# Mutating a nanobody against an ArsR-type protein

The target is an HTH arsR-type domain-containing protein from Nitrososphaera.

Target sequence: MKGTLDSITASSKWIEQTLSSKVRIRILVFLAANRGRAFSRYKISSATNVSAKEVSKHMKILVEAKLVKTVSGGVMLYSFDEGELALLFAEFLRRCVS

Starting nanobody, numbered sequentially along the chain: QVQLAETGGGLVQPGGARTLSCAASESISRMLVMGWYRQAPGKPRELVAEILHSGLTKYGDSLKGRFTISRDNAANTVNLQMNNLAPEDTALYYCNANENIYPDQGNYWGQGTQVTVSS

Predicted starting complex, target first:
């Protein structure tokens, strides 16, 4: 790694990739507000006014980030993750909206 | 869907101590906030203490230093240690759990346990 700027950029990549989209944040908040429930990409699409194709792209990012998890069944469902990172993020969101 | 059961209430002398416990029917690890509220006769219900999933705590203004809330995810309980109790602490104490990022949604309440501080 060459310079201090390159090092800072690499260190912030997760945040920039995960939280840089208003649409992705809206989807994330929808799932966080409905913790414990699982939704198809089509239900997320209708609830957030985002095309199902775009929802799928955002879901890949959020699952990799460990903020959303997949729930297995006959169809692919998504839920807000129950891991420590996701719970801390939900706690943060609660502080922001209260 | 989540049931909360308070224990540990009863009669206590002024200056005494009491530990309240709240057992949950489901894992409390999913709750964003757990807490204790109290209501004395003729008064509105007020915050005693709350504890976030992270372990951050908040106490009612008049209660600092005397009460301690703790959360035990393995035991699935939330406890309130009350010290130096006074007659004004006489109230029905309720356990509360909240699972939502919006505080006015997703609340669960216990039936309450009475703490009475005799003079």

All structures and effects here come from computation, and none were measured in an experiment.

1. L32Y brings a large predicted loss. The nanobody's Leu32, in CDR1, rests against the target's Arg35, Ala90 and Arg94. With tyrosine the complex cannot be modelled reliably, so a poor fit of the larger, polar ring is only an inference.

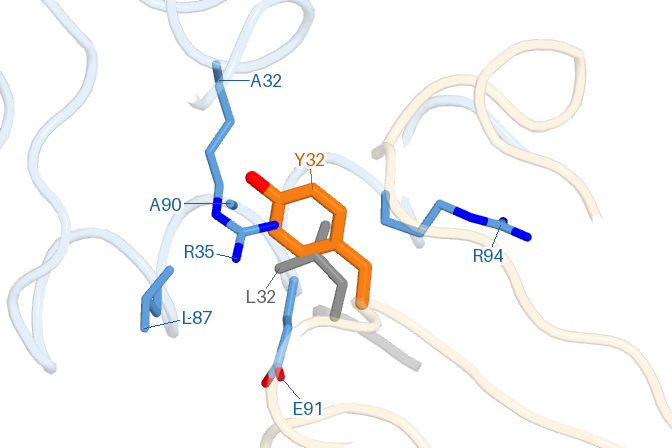
L32Y near target Arg35, Ala90 and Arg94, with the old side chain gray, the new one orange and target residues blue. The close-ups each come from a single predicted structure, whose polar contacts are dashed; the text goes by what most predictions agree on, which may be fewer bonds.

2. N98K is far inferior by the score. Asn98 in CDR3 lies against target Arg94 and hydrogen-bonds to it. Lysine would bring a positive charge close to that arginine, which may be why no dependable binding mode emerges.

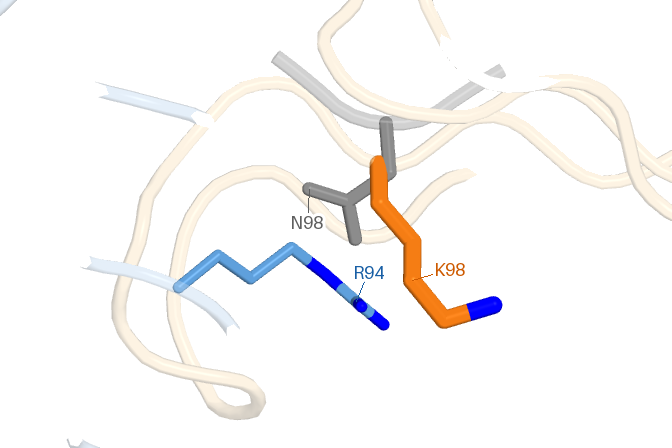
N98K beside target Arg94.

3. With R30D, predicted affinity falls. Arg30 in CDR1 forms a salt bridge with target Glu82 and a backbone hydrogen bond to target Arg35. Aspartate reverses the charge and probably repels the glutamate, though the resulting model is too uncertain to show it.

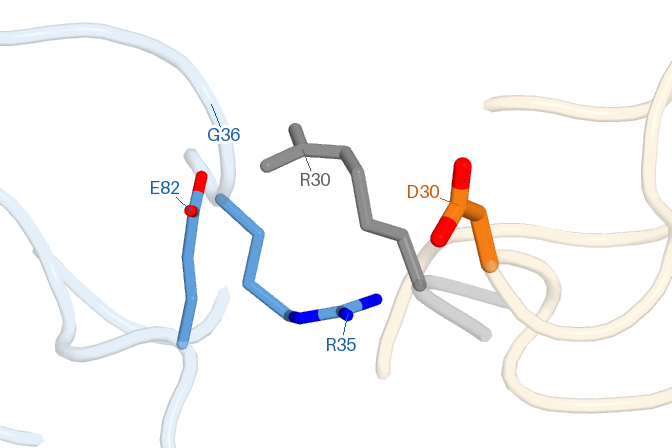
R30D with target Arg35, Gly36 and Glu82.

4. L32F makes the modelled interface deteriorate sharply. Phenylalanine keeps this CDR1 position hydrophobic, yet leucine's contacts with target Arg35, Ala90 and Arg94 give way to an uncertain docking. Tyrosine's hydroxyl therefore seems not to have been the whole problem.

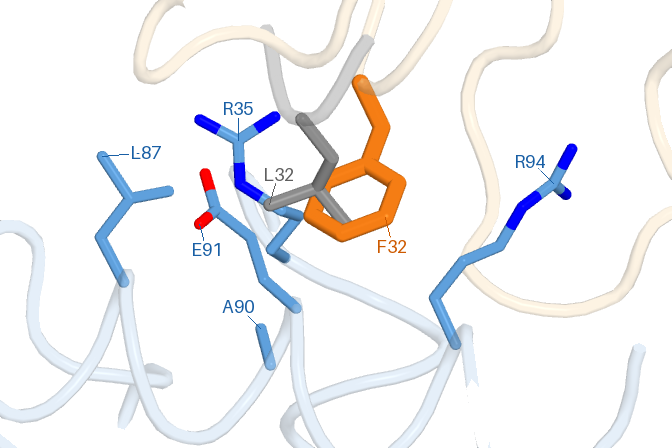
L32F among target Arg35, Ala90 and Arg94.

5. P103W produces a large predicted loss. Pro103 in CDR3 leans on target Arg94, and the tryptophan version finds no convincing placement. Proline is compact and restricts the backbone, so replacing it may both crowd the site and loosen the loop.

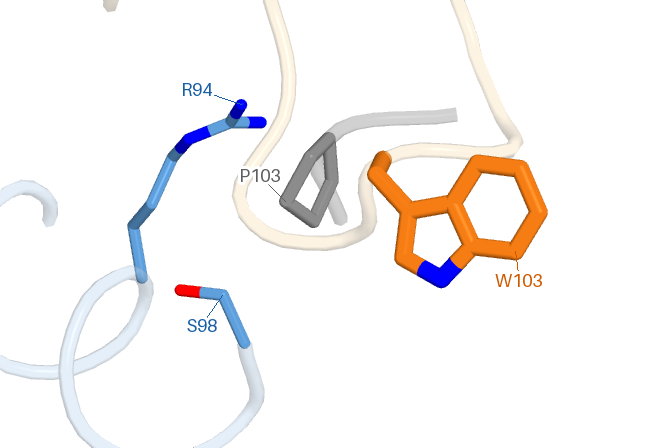
P103W near target Arg94 and Ser98.

6. R30Y+H53A scores as far inferior. The pair gives up Arg30's salt bridge to target Glu82, along with the side chain of CDR2's His53, which hydrogen-bonds to target Glu84 and touches Leu87. No reliable complex results, and the mutations' effects cannot be separated.

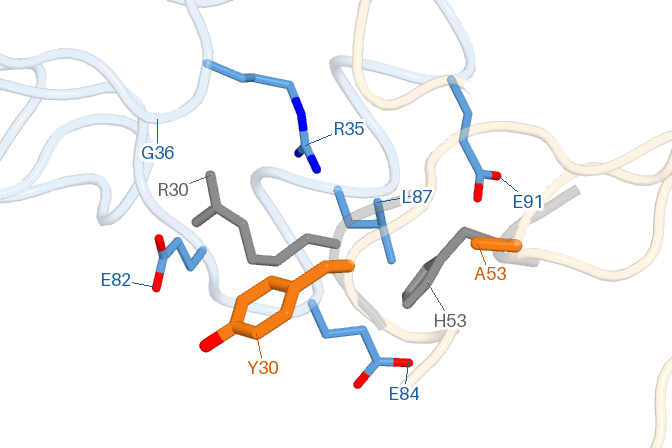
R30Y+H53A with target Arg35, Glu82, Glu84 and Leu87.

7. Under S29N+S54R, the modelled interface deteriorates. Ser29 in CDR1 only grazes target Leu87, and asparagine makes no lasting contact. In CDR2, Ser54 hydrogen-bonds to target Glu91 through both backbone and side chain. Arginine keeps the backbone bond, reaches target Leu88 and forms a salt bridge with Glu84, but loses the side-chain bond. Nearby contacts shift too, and the new salt bridge apparently does not make up for the rest.

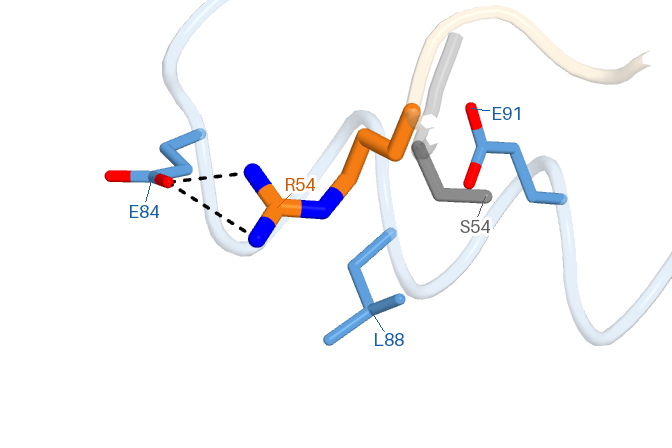
S54R with target Glu84, Leu88 and Glu91.

8. For V33L, predicted affinity falls steeply. The nanobody's Val33, in CDR1, sits against target Arg94. Leucine is only one carbon larger but branches differently, and it leaves the docking unresolved, which suggests little spare room here.

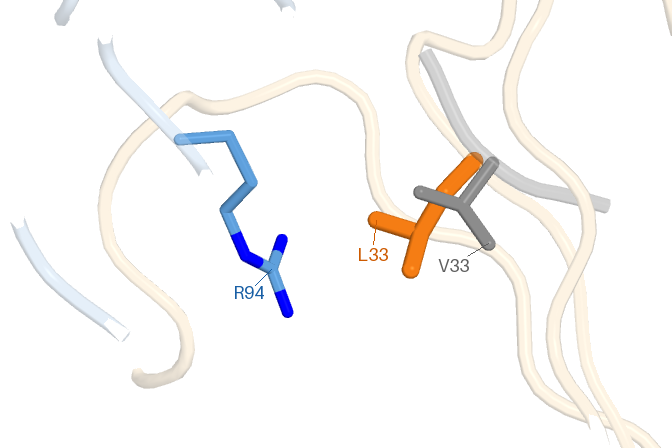
V33L next to target Arg94.

9. Y102T is a predicted loss. The ring of Tyr102 in CDR3 covers target Ala33 and Val97, whereas threonine just brushes Ala33. Other contacts rearrange: the nanobody's Glu50 gains a salt bridge to target Arg94, while its Asn98 loses the hydrogen bond there. Uncovering the hydrophobic patch is a likely cost.

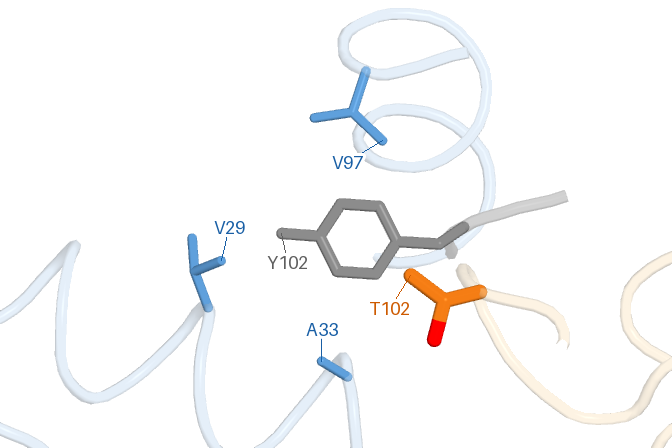
Y102T with target Val29, Ala33 and Val97.

10. P103L is inferior by a wide margin in the score. Like tryptophan, leucine replaces proline's contact with target Arg94 and yields no trustworthy complex. Since a moderate side chain also fares badly, proline's hold on the shape of CDR3 may be what matters.

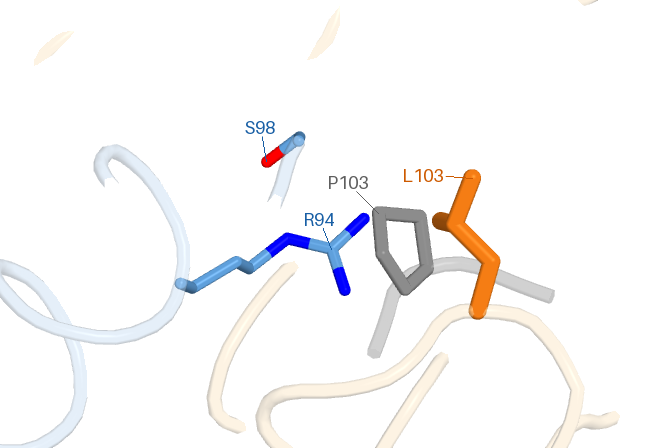
P103L near target Arg94 and Ser98.

11. With L32F+E99D, predicted affinity falls. This time Phe32 does settle against target Arg35, Ala90 and Arg94, so a ring can be accommodated. In CDR3, Asp99 keeps Glu99's backbone hydrogen bond to target Arg35, while Ile101 loses touch with target Leu93. The contacts do not explain why the pair suffers less than L32F alone.

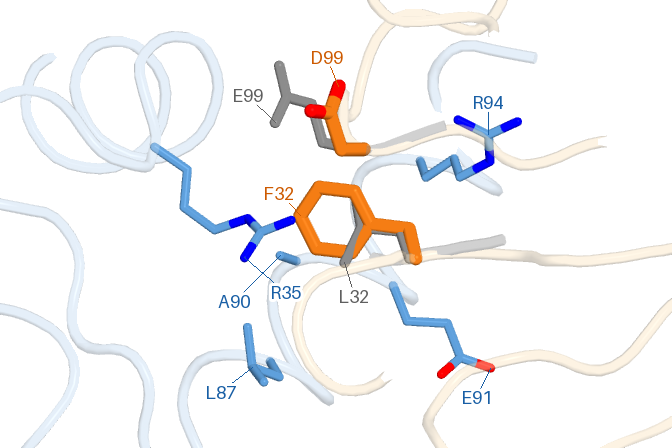
L32F+E99D with target Arg35, Ala90 and Arg94.

12. R30T is inferior by the score. Threonine preserves the backbone hydrogen bond to target Arg35 but loses the salt bridge to Glu82. Together with the earlier substitutions, this suggests that arginine's reach and charge suit the spot. The starting nanobody is still the best design so far.

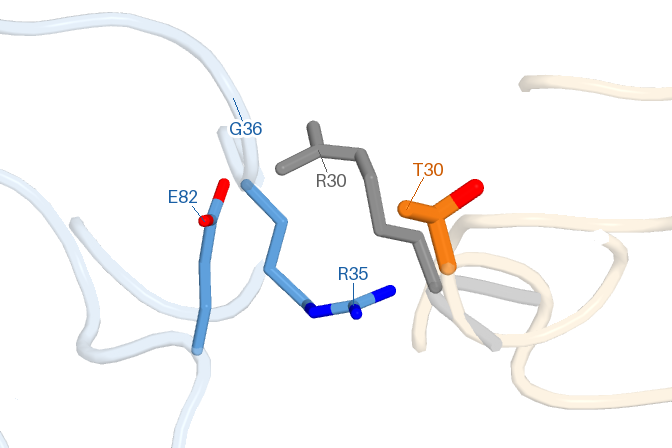
R30T with target Arg35, Gly36 and Glu82.

13. L52F yields a predicted gain. Leu52 in CDR2 touches target Glu91, and phenylalanine extends that contact to Arg95. The nanobody's Leu56 now meets Arg95 as well, and His53 adds a backbone hydrogen bond to Glu91. A flat ring plausibly lies well along these long target side chains. This candidate becomes the best design so far.

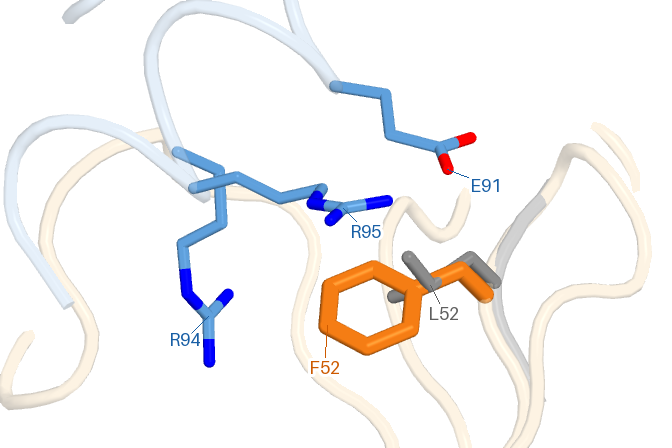
L52F with target Glu91, Arg94 and Arg95.

14. S54H, added to L52F, causes a large predicted loss. Histidine keeps serine's hydrogen bonding to target Glu91, adds a bond to Glu84 and touches Leu87 and Leu88. Meanwhile its neighbor His53 loses hold of Glu84, as it did with arginine at position 54. Larger residues may disturb the seating of CDR2, although the contacts hardly account for so big a drop.

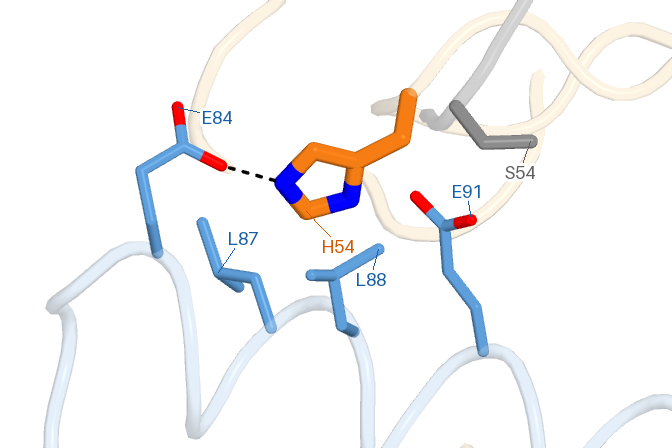
S54H with target Glu84, Leu87, Leu88 and Glu91.

15. With H53Y on the L52F background, the modelled interface improves. Tyrosine gives up histidine's hydrogen bond to target Glu84, keeps the backbone bond to Glu91 and lies across both Leu87 and Leu88. Covering these leucines appears to be worth more than the polar contact. L52F+H53Y is now the best design so far.

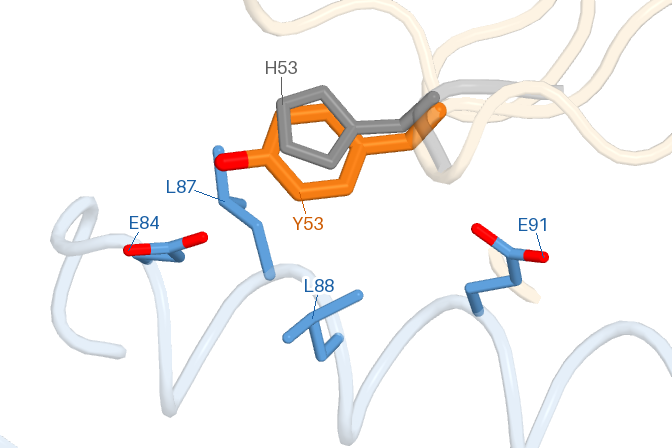
H53Y with target Glu84, Leu87, Leu88 and Glu91.

16. L32M+N100W sends predicted affinity sharply down. The nanobody's Leu32 now touches only target Ala90, and methionine adds Glu91 and Arg94. In CDR3, Trp100 spreads over target Ala33, Asn34 and Arg35 and keeps the backbone bond to Arg94, but loses asparagine's hydrogen bond to the backbone of Ala33. That bond may matter more than the added surface, though either mutation could be responsible.

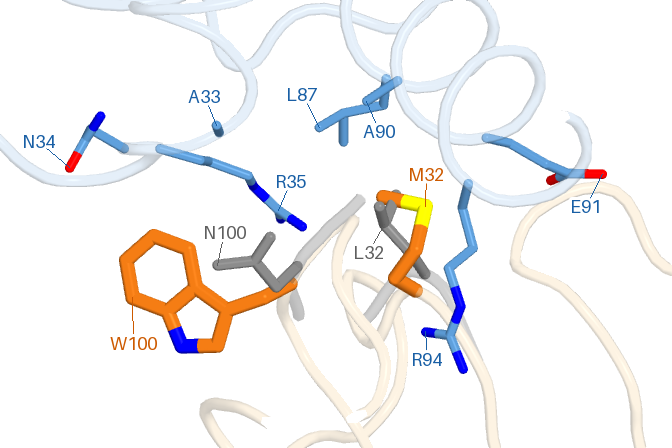
L32M+N100W with target Ala33, Asn34, Arg35, Ala90, Glu91 and Arg94.

17. L56F+E99R is superior by the score. Phe56 in CDR2 takes over leucine's contact with target Arg95, where a ring could lie against the guanidinium group. Arg99 keeps the backbone bond to target Arg35 despite placing like charges close together. The nanobody's Arg30 eases away from Arg35's charge and trades its Glu82 salt bridge for a hydrogen bond to that residue's backbone. Its Leu32 gains target Glu91 and Arg94, while Asn98 loses its bond to Arg94. Neither mutation can be credited alone, and both are kept.

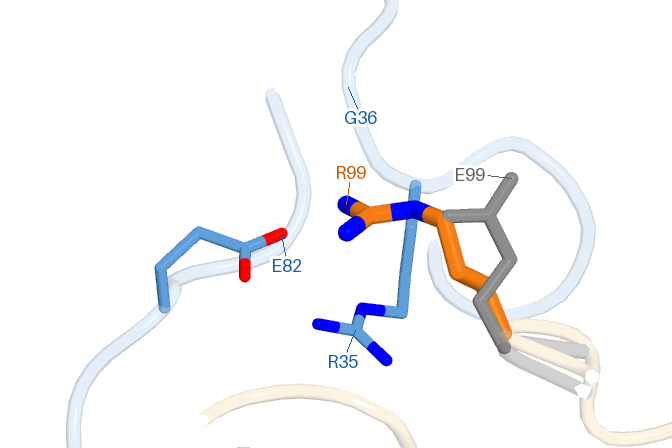
E99R with target Arg35, Gly36 and Glu82.

The best design overall carries L52F+H53Y+L56F+E99R. It is far superior to the start by the score, and its interface is modelled with confidence.

Final sequence: QVQLAETGGGLVQPGGARTLSCAASESISRMLVMGWYRQAPGKPRELVAEIFYSGFTKYGDSLKGRFTISRDNAANTVNLQMNNLAPEDTALYYCNANRNIYPDQGNYWGQGTQVTVSS

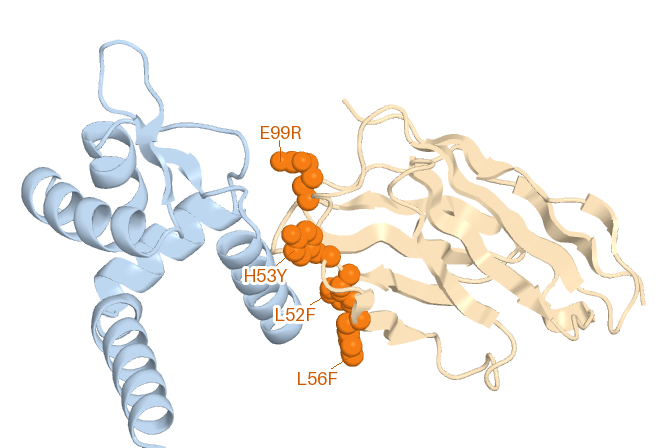
The final complex, with the target pale blue, the nanobody pale orange and the side chains that differ from the start as orange spheres.

The predictions favor a binder that covers the target's helical surface from Leu87 to Val97, along with nearby Ala33 and Arg35. CDR2 is where added aromatic surface helps: Phe52 against target Glu91 and Arg95, Tyr53 over Leu87 and Leu88, and possibly Phe56 on Arg95. Position 54 does best as a small serine hydrogen-bonded to target Glu91.

In CDR1, the predictions prefer a long, positive Arg30 near target Glu82, and the modest aliphatic side chains of Leu32 and Val33 against Arg94. In CDR3, they favor keeping Asn100 bonded to the target backbone, Ile101 and Tyr102 over the hydrophobic patch around target Ala33, and the rigid Pro103. Position 99 binds through its backbone and accepts arginine, at least alongside Phe56.

The changes to avoid, by these predictions, are extra bulk at nanobody positions 32, 33, 54 and 103, lysine at 98, a short side chain at 30 and loss of the ring at 102. Added contacts alone are a poor guide, since several candidates make new ones and still lose predicted affinity.